Student: The target is Glutaredoxin-1 from Babesia: MRGSDISHWVNGSINKSKVVVFSKTTCPYCIKANGILNSVAPKQLTINQLDDNPDRAEIMEYFRETTGAATVPRVFIGGKFFGDCSKTVAANESGELKKVLEEAGCQ

The starting binder is a nanobody, numbered sequentially along its chain: QVQLVESGGGLVQAGASLRLSCAASGSINSGGVGFMGWYRQAPGKQRELVAAIFLTDGFPNYADSVKGRFTISRDRAKNMVYLQMNSLKPEDTAVYYCNFDQRLYDYEYESWGQGTQVTVSS

This is the structural model for those sequences.
Amino acid sequence: MRGSDISHWVNGSINKSKVVVFSKTTCPYCIKANGILNSVAPKQLTINQLDDNPDRAEIMEYFRETTGAATVPRVFIGGKFFGDCSKTVAANESGELKKVLEEAGCQ
Amino acid sequence: QVQLVESGGGLVQAGASLRLSCAASGSINSGGVGFMGWYRQAPGKQRELVAAIFLTDGFPNYADSVKGRFTISRDRAKNMVYLQMNSLKPEDTAVYYCNFDQRLYDYEYESWGQGTQVTVSS
Repeated sequence: MRGSDISHWVNGSINKSKVVVFSKTTCPYCIKANGILNSVAPKQLTINQLDDNPDRAEIMEYFRETTGAATVPRVFIGGKFFGDCSKTVAANESGELKKVLEEAGCQ
Repeated sequence: QVQLVESGGGLVQAGASLRLSCAASGSINSGGVGFMGWYRQAPGKQRELVAAIFLTDGFPNYADSVKGRFTISRDRAKNMVYLQMNSLKPEDTAVYYCNFDQRLYDYEYESWGQGTQVTVSS
């Protein structure tokens, strides 16, 4: 309904911290990704839990259009879409996550 | 392709313990990201996560409300997942569902058991 308001809110949220996750507390993939990100960038992590957000469906459809999937987690680093849980796990294991965080000015 | 059958529910007094079991049949792919776990739903409430165990590394995750009281574990050889529930409280009363979830590329697969009732009386 208010696509410009959703876009504005999401983009503002993405830029609030160097690491921003859109998440649901009922999603084990979110718990795993959030745990990894909290361990490597605890002071620069903002988690937006969407469980009780009345605009959740519209926010997730915005993510389908802008990131390719309407799933959580949606992880943003340095204002850019980084990935989902699978990407976060793989990047952590390879050392890529630490490099991306350093490039974004974390730590 | 993955069928889940729960057992172990029942009526107990507050402070008691129960152990739920979930038997999985079919192929469980250990690649990619995926988990087996437990959700619960009380009347009039949304289904909520209780605990999950990830297929690749076996690391458990818990809802804050059960942390320290519940333990999830997996027997890979028997395709079993267990939920040990200690120090049960009336607010733990719910139908408990075993869940399998897997994500690979464009593929999403989830499966649910039929549920087992846990009732905790004060």

Where do they meet?

Tutor: Mainly at the target's helical Pro28 and Tyr29. Binder Phe35 in CDR1 and Phe54 in CDR2 lie against both, while Asp101 in CDR3 hydrogen-bonds to Tyr29. Binder Asp57 forms a salt bridge with target Lys32. The structures, and each change's effect on binding, are computed rather than measured.

Student: What do p.Phe35Ile and p.Asn61Phe do to the binder?

Tutor: They are predicted to be very harmful. Isoleucine removes the ring beside target Pro28 and Tyr29, while phenylalanine enlarges a CDR2 residue touching target Ile31. No reliable pose emerges, so the new contacts are unknown.

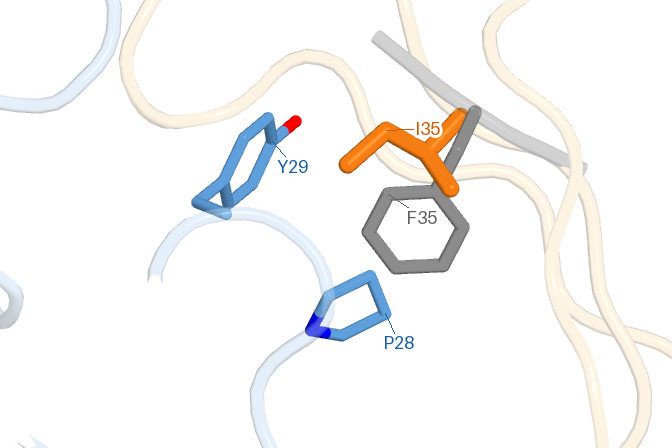
Binder p.Phe35Ile is overlaid on the earlier pose near target Pro28 and Tyr29, with the old side chain gray, the new orange and the target blue. Here and below, any dashes link polar atoms that lie close in one sampled model; the discussion ignores those that don't recur across predictions.

Student: What about p.Phe35Met, p.Asn61Arg and p.Asp101Asn?

Tutor: This design is predicted to bind far worse, with no dependable placement. Flexible methionine replaces the ring, arginine adds charge near target Ile31, and the aspartate bonding to target Tyr29 becomes neutral. Any could contribute.

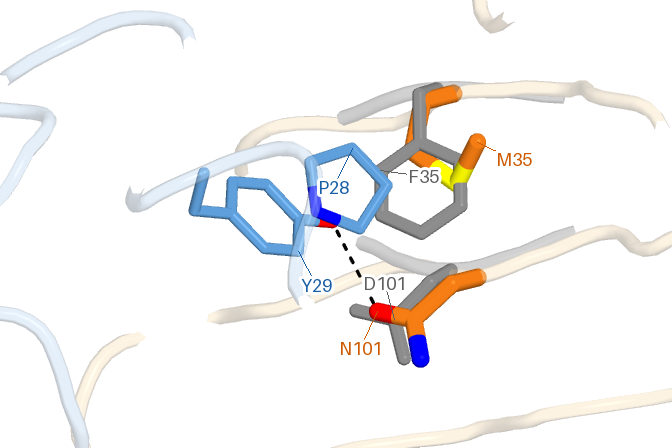
Binder p.Phe35Met and p.Asp101Asn appear with target Pro28 and Tyr29.

Student: And p.Phe54Glu, p.Asp57Tyr and p.Gln102Leu?

Tutor: They are expected to reduce affinity sharply. Binder Gln102 only grazes target Tyr29, so losing Phe54's nonpolar surface and the charge that pairs with target Lys32 seems a likelier explanation, though the new pose is uncertain.

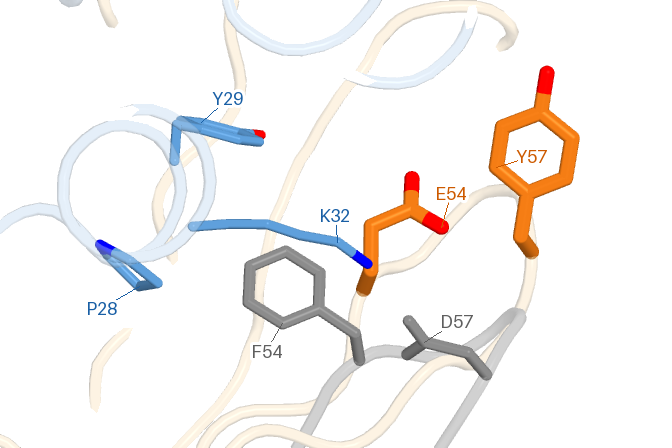
Binder p.Phe54Glu and p.Asp57Tyr appear with target Pro28, Tyr29 and Lys32.

Student: How do p.Gly32Ala and p.Gln102Gly fare?

Tutor: The pair is predicted to be severely damaging, leaving no clear binding mode. Neither original residue has much contact with the target, so contacts don't explain it. Adding or removing glycine may change which loop shapes are accessible.

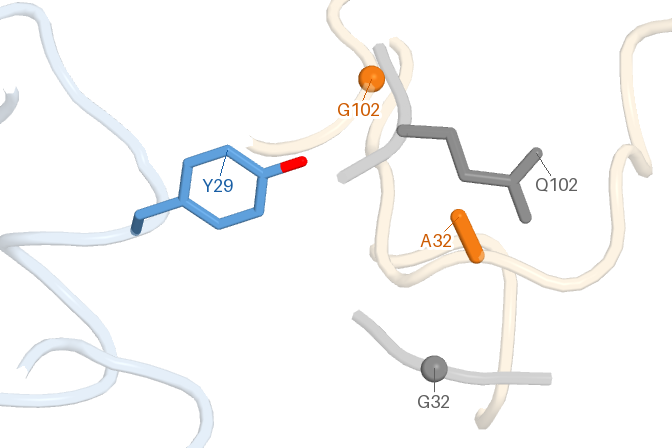
Binder p.Gly32Ala and p.Gln102Gly appear with target Tyr29.

Student: What about p.Val33Thr with p.Phe54Tyr?

Tutor: A much weaker binder is expected, without a trustworthy pose. Binder Val33 rests against target Tyr29 and Ser86, and Phe54 against Pro28, Tyr29 and Lys32. Both substitutions introduce hydroxyls, which may be costly to bury without hydrogen-bond partners.

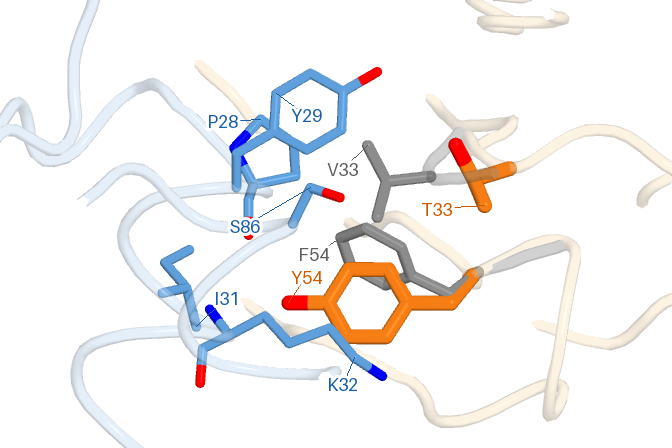
Binder p.Val33Thr and p.Phe54Tyr are overlaid on the earlier pose near target Pro28, Tyr29, Lys32 and Ser86.

Student: And p.Phe35His with p.Asp57Glu?

Tutor: These are predicted to be very harmful, and the placement is unresolved. Histidine offers target Pro28 and Tyr29 a more polar ring. Glutamate keeps the charge, but its extra length may suit target Lys32 poorly.

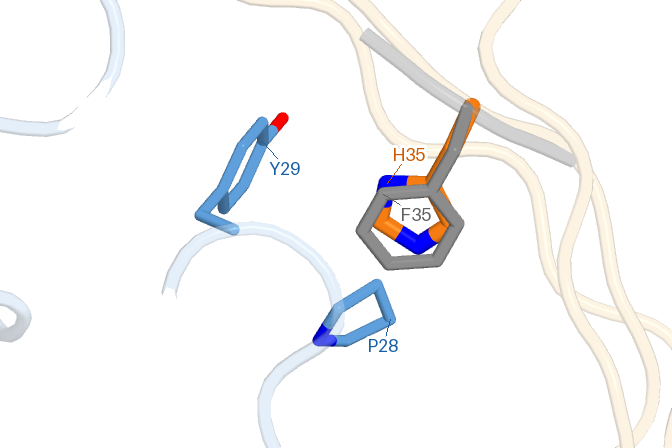
Binder p.Phe35His is overlaid on the earlier pose near target Pro28 and Tyr29.

Student: What happens with p.Gly32Ala and p.Leu104Lys?

Tutor: This is predicted to bind better, and replaces the starting sequence as the working design. Neither position touches the target steadily before or after, and binder Val33 loses contact with target Ser86, so contacts don't explain the gain. Alanine's acceptance here suggests that p.Gln102Gly is the problem in the earlier pairing.

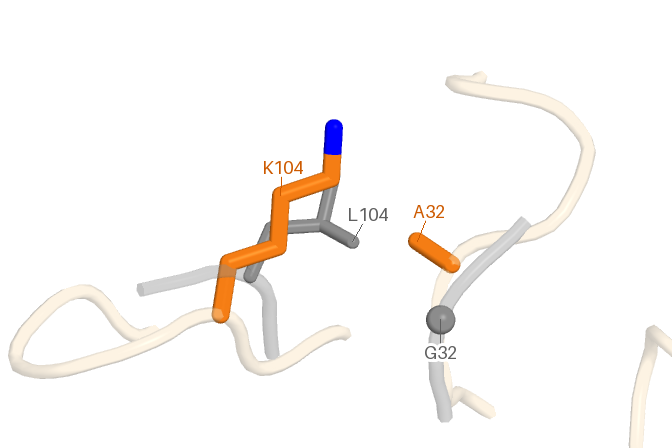
Binder p.Gly32Ala and p.Leu104Lys appear with no target residue close enough to draw.

Student: How about p.Gln102Glu and p.Arg103Leu?

Tutor: Affinity is expected to fall steeply. Binder Arg103 lies against target Tyr29 and Thr71 and hydrogen-bonds to the Val72 backbone. Leucine, shorter and without a side-chain donor, keeps only the Tyr29 contact. Binder Glu102 also loses glutamine's light touch on Tyr29.

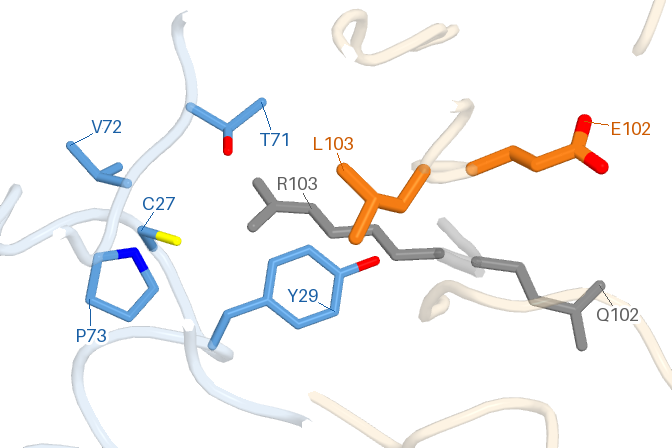
Binder p.Gln102Glu and p.Arg103Leu appear with target Tyr29, Thr71 and Val72.

Student: And p.Phe35Leu with p.Ala52Val?

Tutor: That design is predicted to bind far worse. Binder Leu35 still meets target Pro28 and Tyr29, Val52 still meets Pro28, and Val33 regains Ser86. However, the binder framework lets go of target Thr26, losing Tyr39's hydrogen bond to its backbone and Leu49's packing, which may contribute.

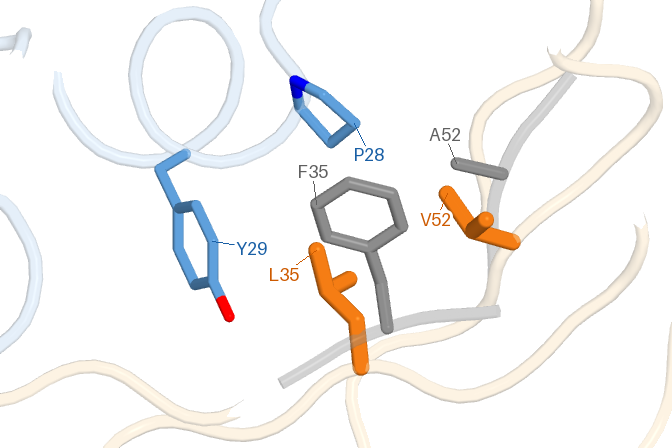
Binder p.Phe35Leu and p.Ala52Val appear with target Pro28 and Tyr29.

Student: What about p.Phe35Leu, p.Ala52Val and p.Gln102Asn?

Tutor: It is expected to be a much weaker binder than the working design. Unlike the pair alone, it has no convincing pose. Shortening binder Gln102, which merely brushes target Tyr29, may unsettle CDR3.

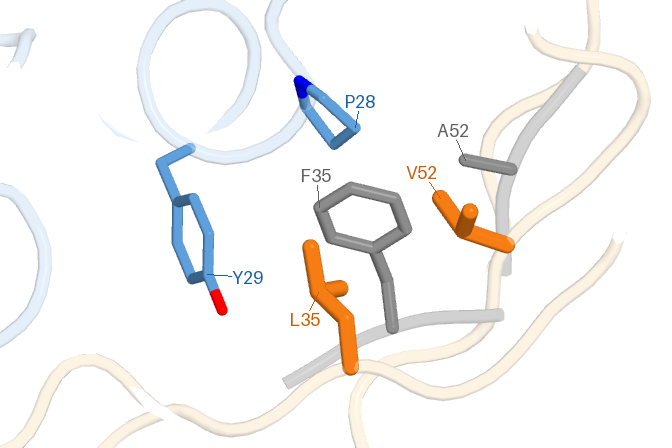
Target Pro28 and Tyr29 are drawn beside binder p.Phe35Leu and p.Ala52Val.

Student: What do p.Gly34Ile and p.Asp57Gln do?

Tutor: They are predicted to be highly damaging, with the new contacts undetermined. Isoleucine may crowd the spot where binder Gly34 skims target Tyr29, and neutral glutamine cannot keep the salt bridge to target Lys32.

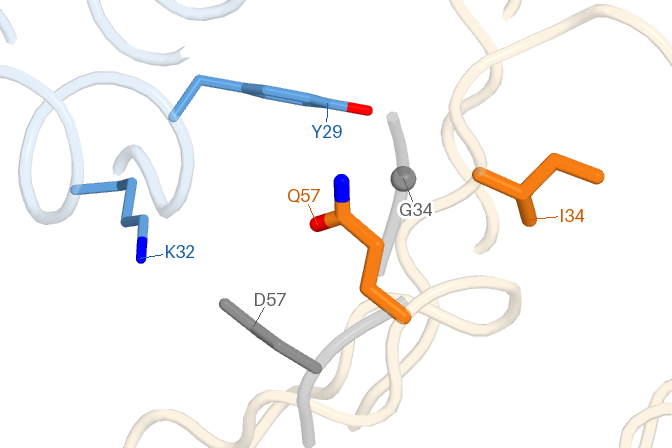
Binder p.Gly34Ile and p.Asp57Gln appear with target Tyr29 and Lys32.

Student: And p.Phe35Arg, p.Phe54Trp and p.Gln102Phe?

Tutor: Far worse binding is predicted, with no settled pose. A charge and larger rings replace residues surrounding target Pro28 and Tyr29, plausibly spoiling a close nonpolar fit.

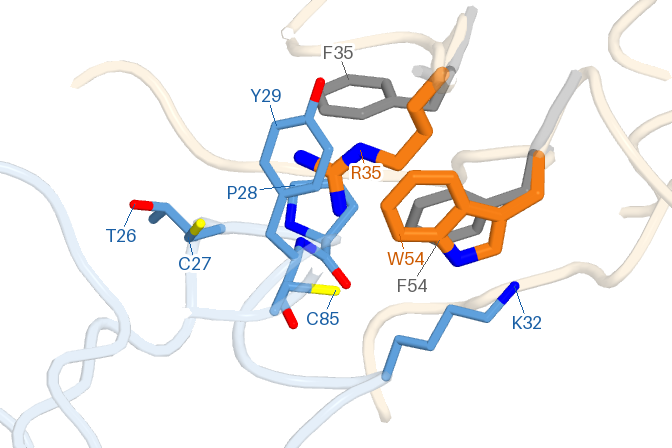
Binder p.Phe35Arg and p.Phe54Trp are overlaid on the earlier pose near target Pro28, Tyr29 and Lys32.

Student: How do p.Gly34Phe, p.Phe54Tyr and p.Asn61Ile fare?

Tutor: They are expected to reduce affinity greatly. They add bulk beside target Tyr29, put a hydroxyl on the ring covering Pro28, and remove an amide beside Ile31. Without a reliable pose, crowding is only a guess.

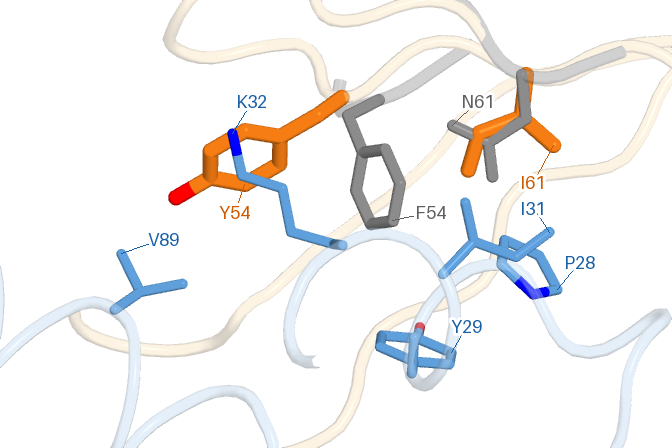
Binder p.Phe54Tyr and p.Asn61Ile appear with target Pro28, Tyr29, Ile31 and Lys32.

Student: What about p.Phe35Leu, p.Ala52Val and p.Tyr107Val?

Tutor: The combination is predicted to be helpful and becomes the working design. Binder Leu35 keeps target Pro28 and Tyr29, and Val52 keeps Pro28, but the pose shifts. Binder Val33 now meets target Ser86 and Val89, and binder Tyr105 makes a backbone hydrogen bond to Ser86. The framework contacts with target Thr26 go, as does Asn61's with Ile31.

Since the first two substitutions fare badly alone, p.Tyr107Val makes the difference in this setting. Neither residue at 107 touches the target steadily, so the effect is probably indirect, perhaps through CDR3's shape.

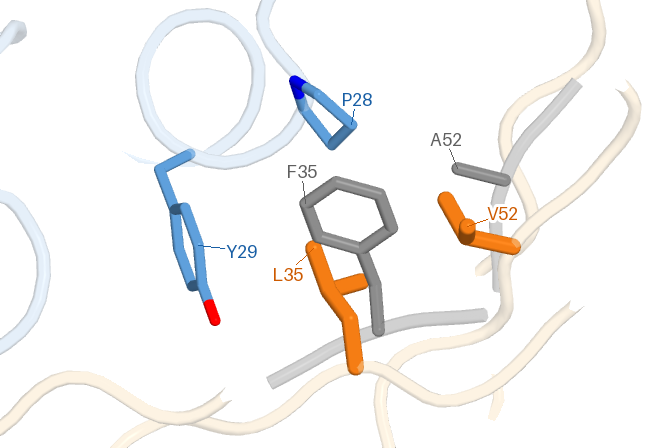
Binder p.Phe35Leu and p.Ala52Val are shown beside target Pro28 and Tyr29.

Student: And p.Thr56Gly with p.Phe59Ile?

Tutor: These are expected to enhance affinity, and both join the working design. Binder position 56 has no steady contact either way, and Ile59 loses phenylalanine's faint touch on target Lys32. Target Thr71 trades a hydrogen bond with binder Asp106 for one with Arg103. Smaller residues may let CDR2 settle better, but the contacts give no clear reason.

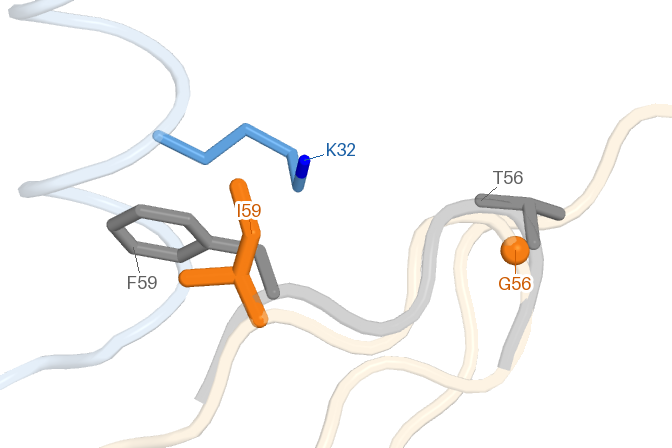
Binder p.Thr56Gly and p.Phe59Ile appear with target Lys32.

Student: What happens with p.Asp57Gln, p.Asp101Val and p.Asp106Leu?

Tutor: They are predicted to be very harmful, giving no credible pose. Three binder carboxylates disappear: Asp57 pairs with target Lys32, Asp101 bonds to Tyr29, and Asp106 pairs with Arg74 while touching Ala69 and Asp84. Leucine would relieve repulsion from target Asp84, but any benefit seems outweighed.

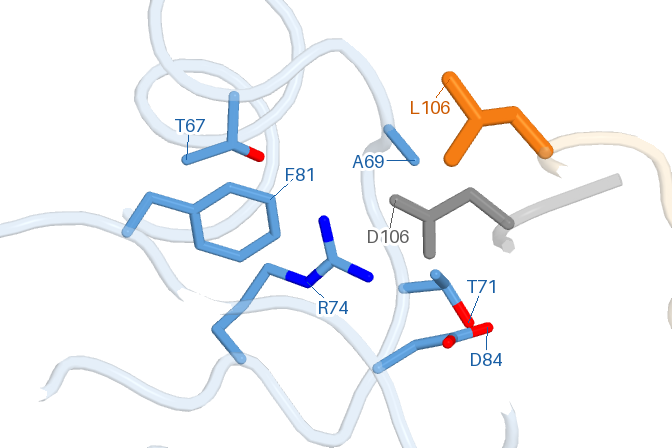
Binder p.Asp106Leu is overlaid on the earlier pose near target Ala69, Arg74 and Asp84.

Student: Which design is best overall?

Tutor: The one carrying p.Gly32Ala, p.Phe35Leu, p.Ala52Val, p.Thr56Gly, p.Phe59Ile, p.Leu104Lys and p.Tyr107Val. It is predicted to bind far better than the start, with a confidently modelled interface: QVQLVESGGGLVQAGASLRLSCAASGSINSGAVGLMGWYRQAPGKQRELVAVIFLGDGIPNYADSVKGRFTISRDRAKNMVYLQMNSLKPEDTAVYYCNFDQRKYDVEYESWGQGTQVTVSS

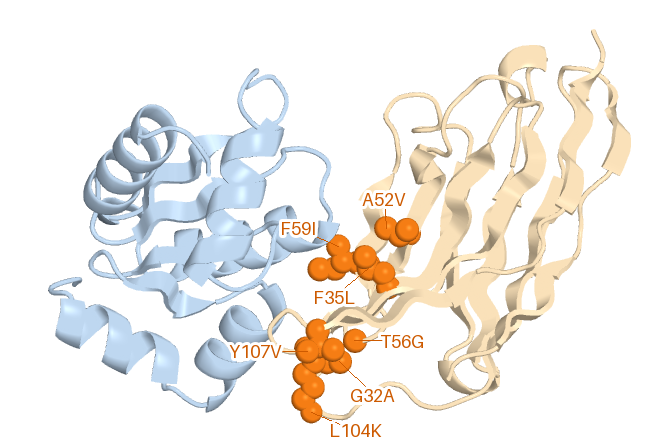
The final complex shows the target in pale blue and the binder in pale orange, with substituted side chains as orange spheres.

Student: What does this target want from a binder?

Tutor: The predictions favor nonpolar side chains around target Pro28 and Tyr29, supplied by binder Val33, Leu35, Val52 and Phe54, with the Leu35 and Val52 pair succeeding only alongside Val107. They favor binder aspartates at 57, 101 and 106, facing target Lys32, Tyr29 and Arg74 respectively. Binder Arg103 provides a long hydrogen-bond donor for target Thr71, and Tyr105 lies along target Ser86 and Lys87.

They disfavor designs with polar replacements at binder 35 or 54, bulk at 34, neutralized aspartates, or replacements for Gln102 and Arg103, although these changes come in groups and individual blame is uncertain. Every predicted gain includes a change at a loop position with little or no target contact, so such positions are worth varying while the central packing and salt bridges are preserved.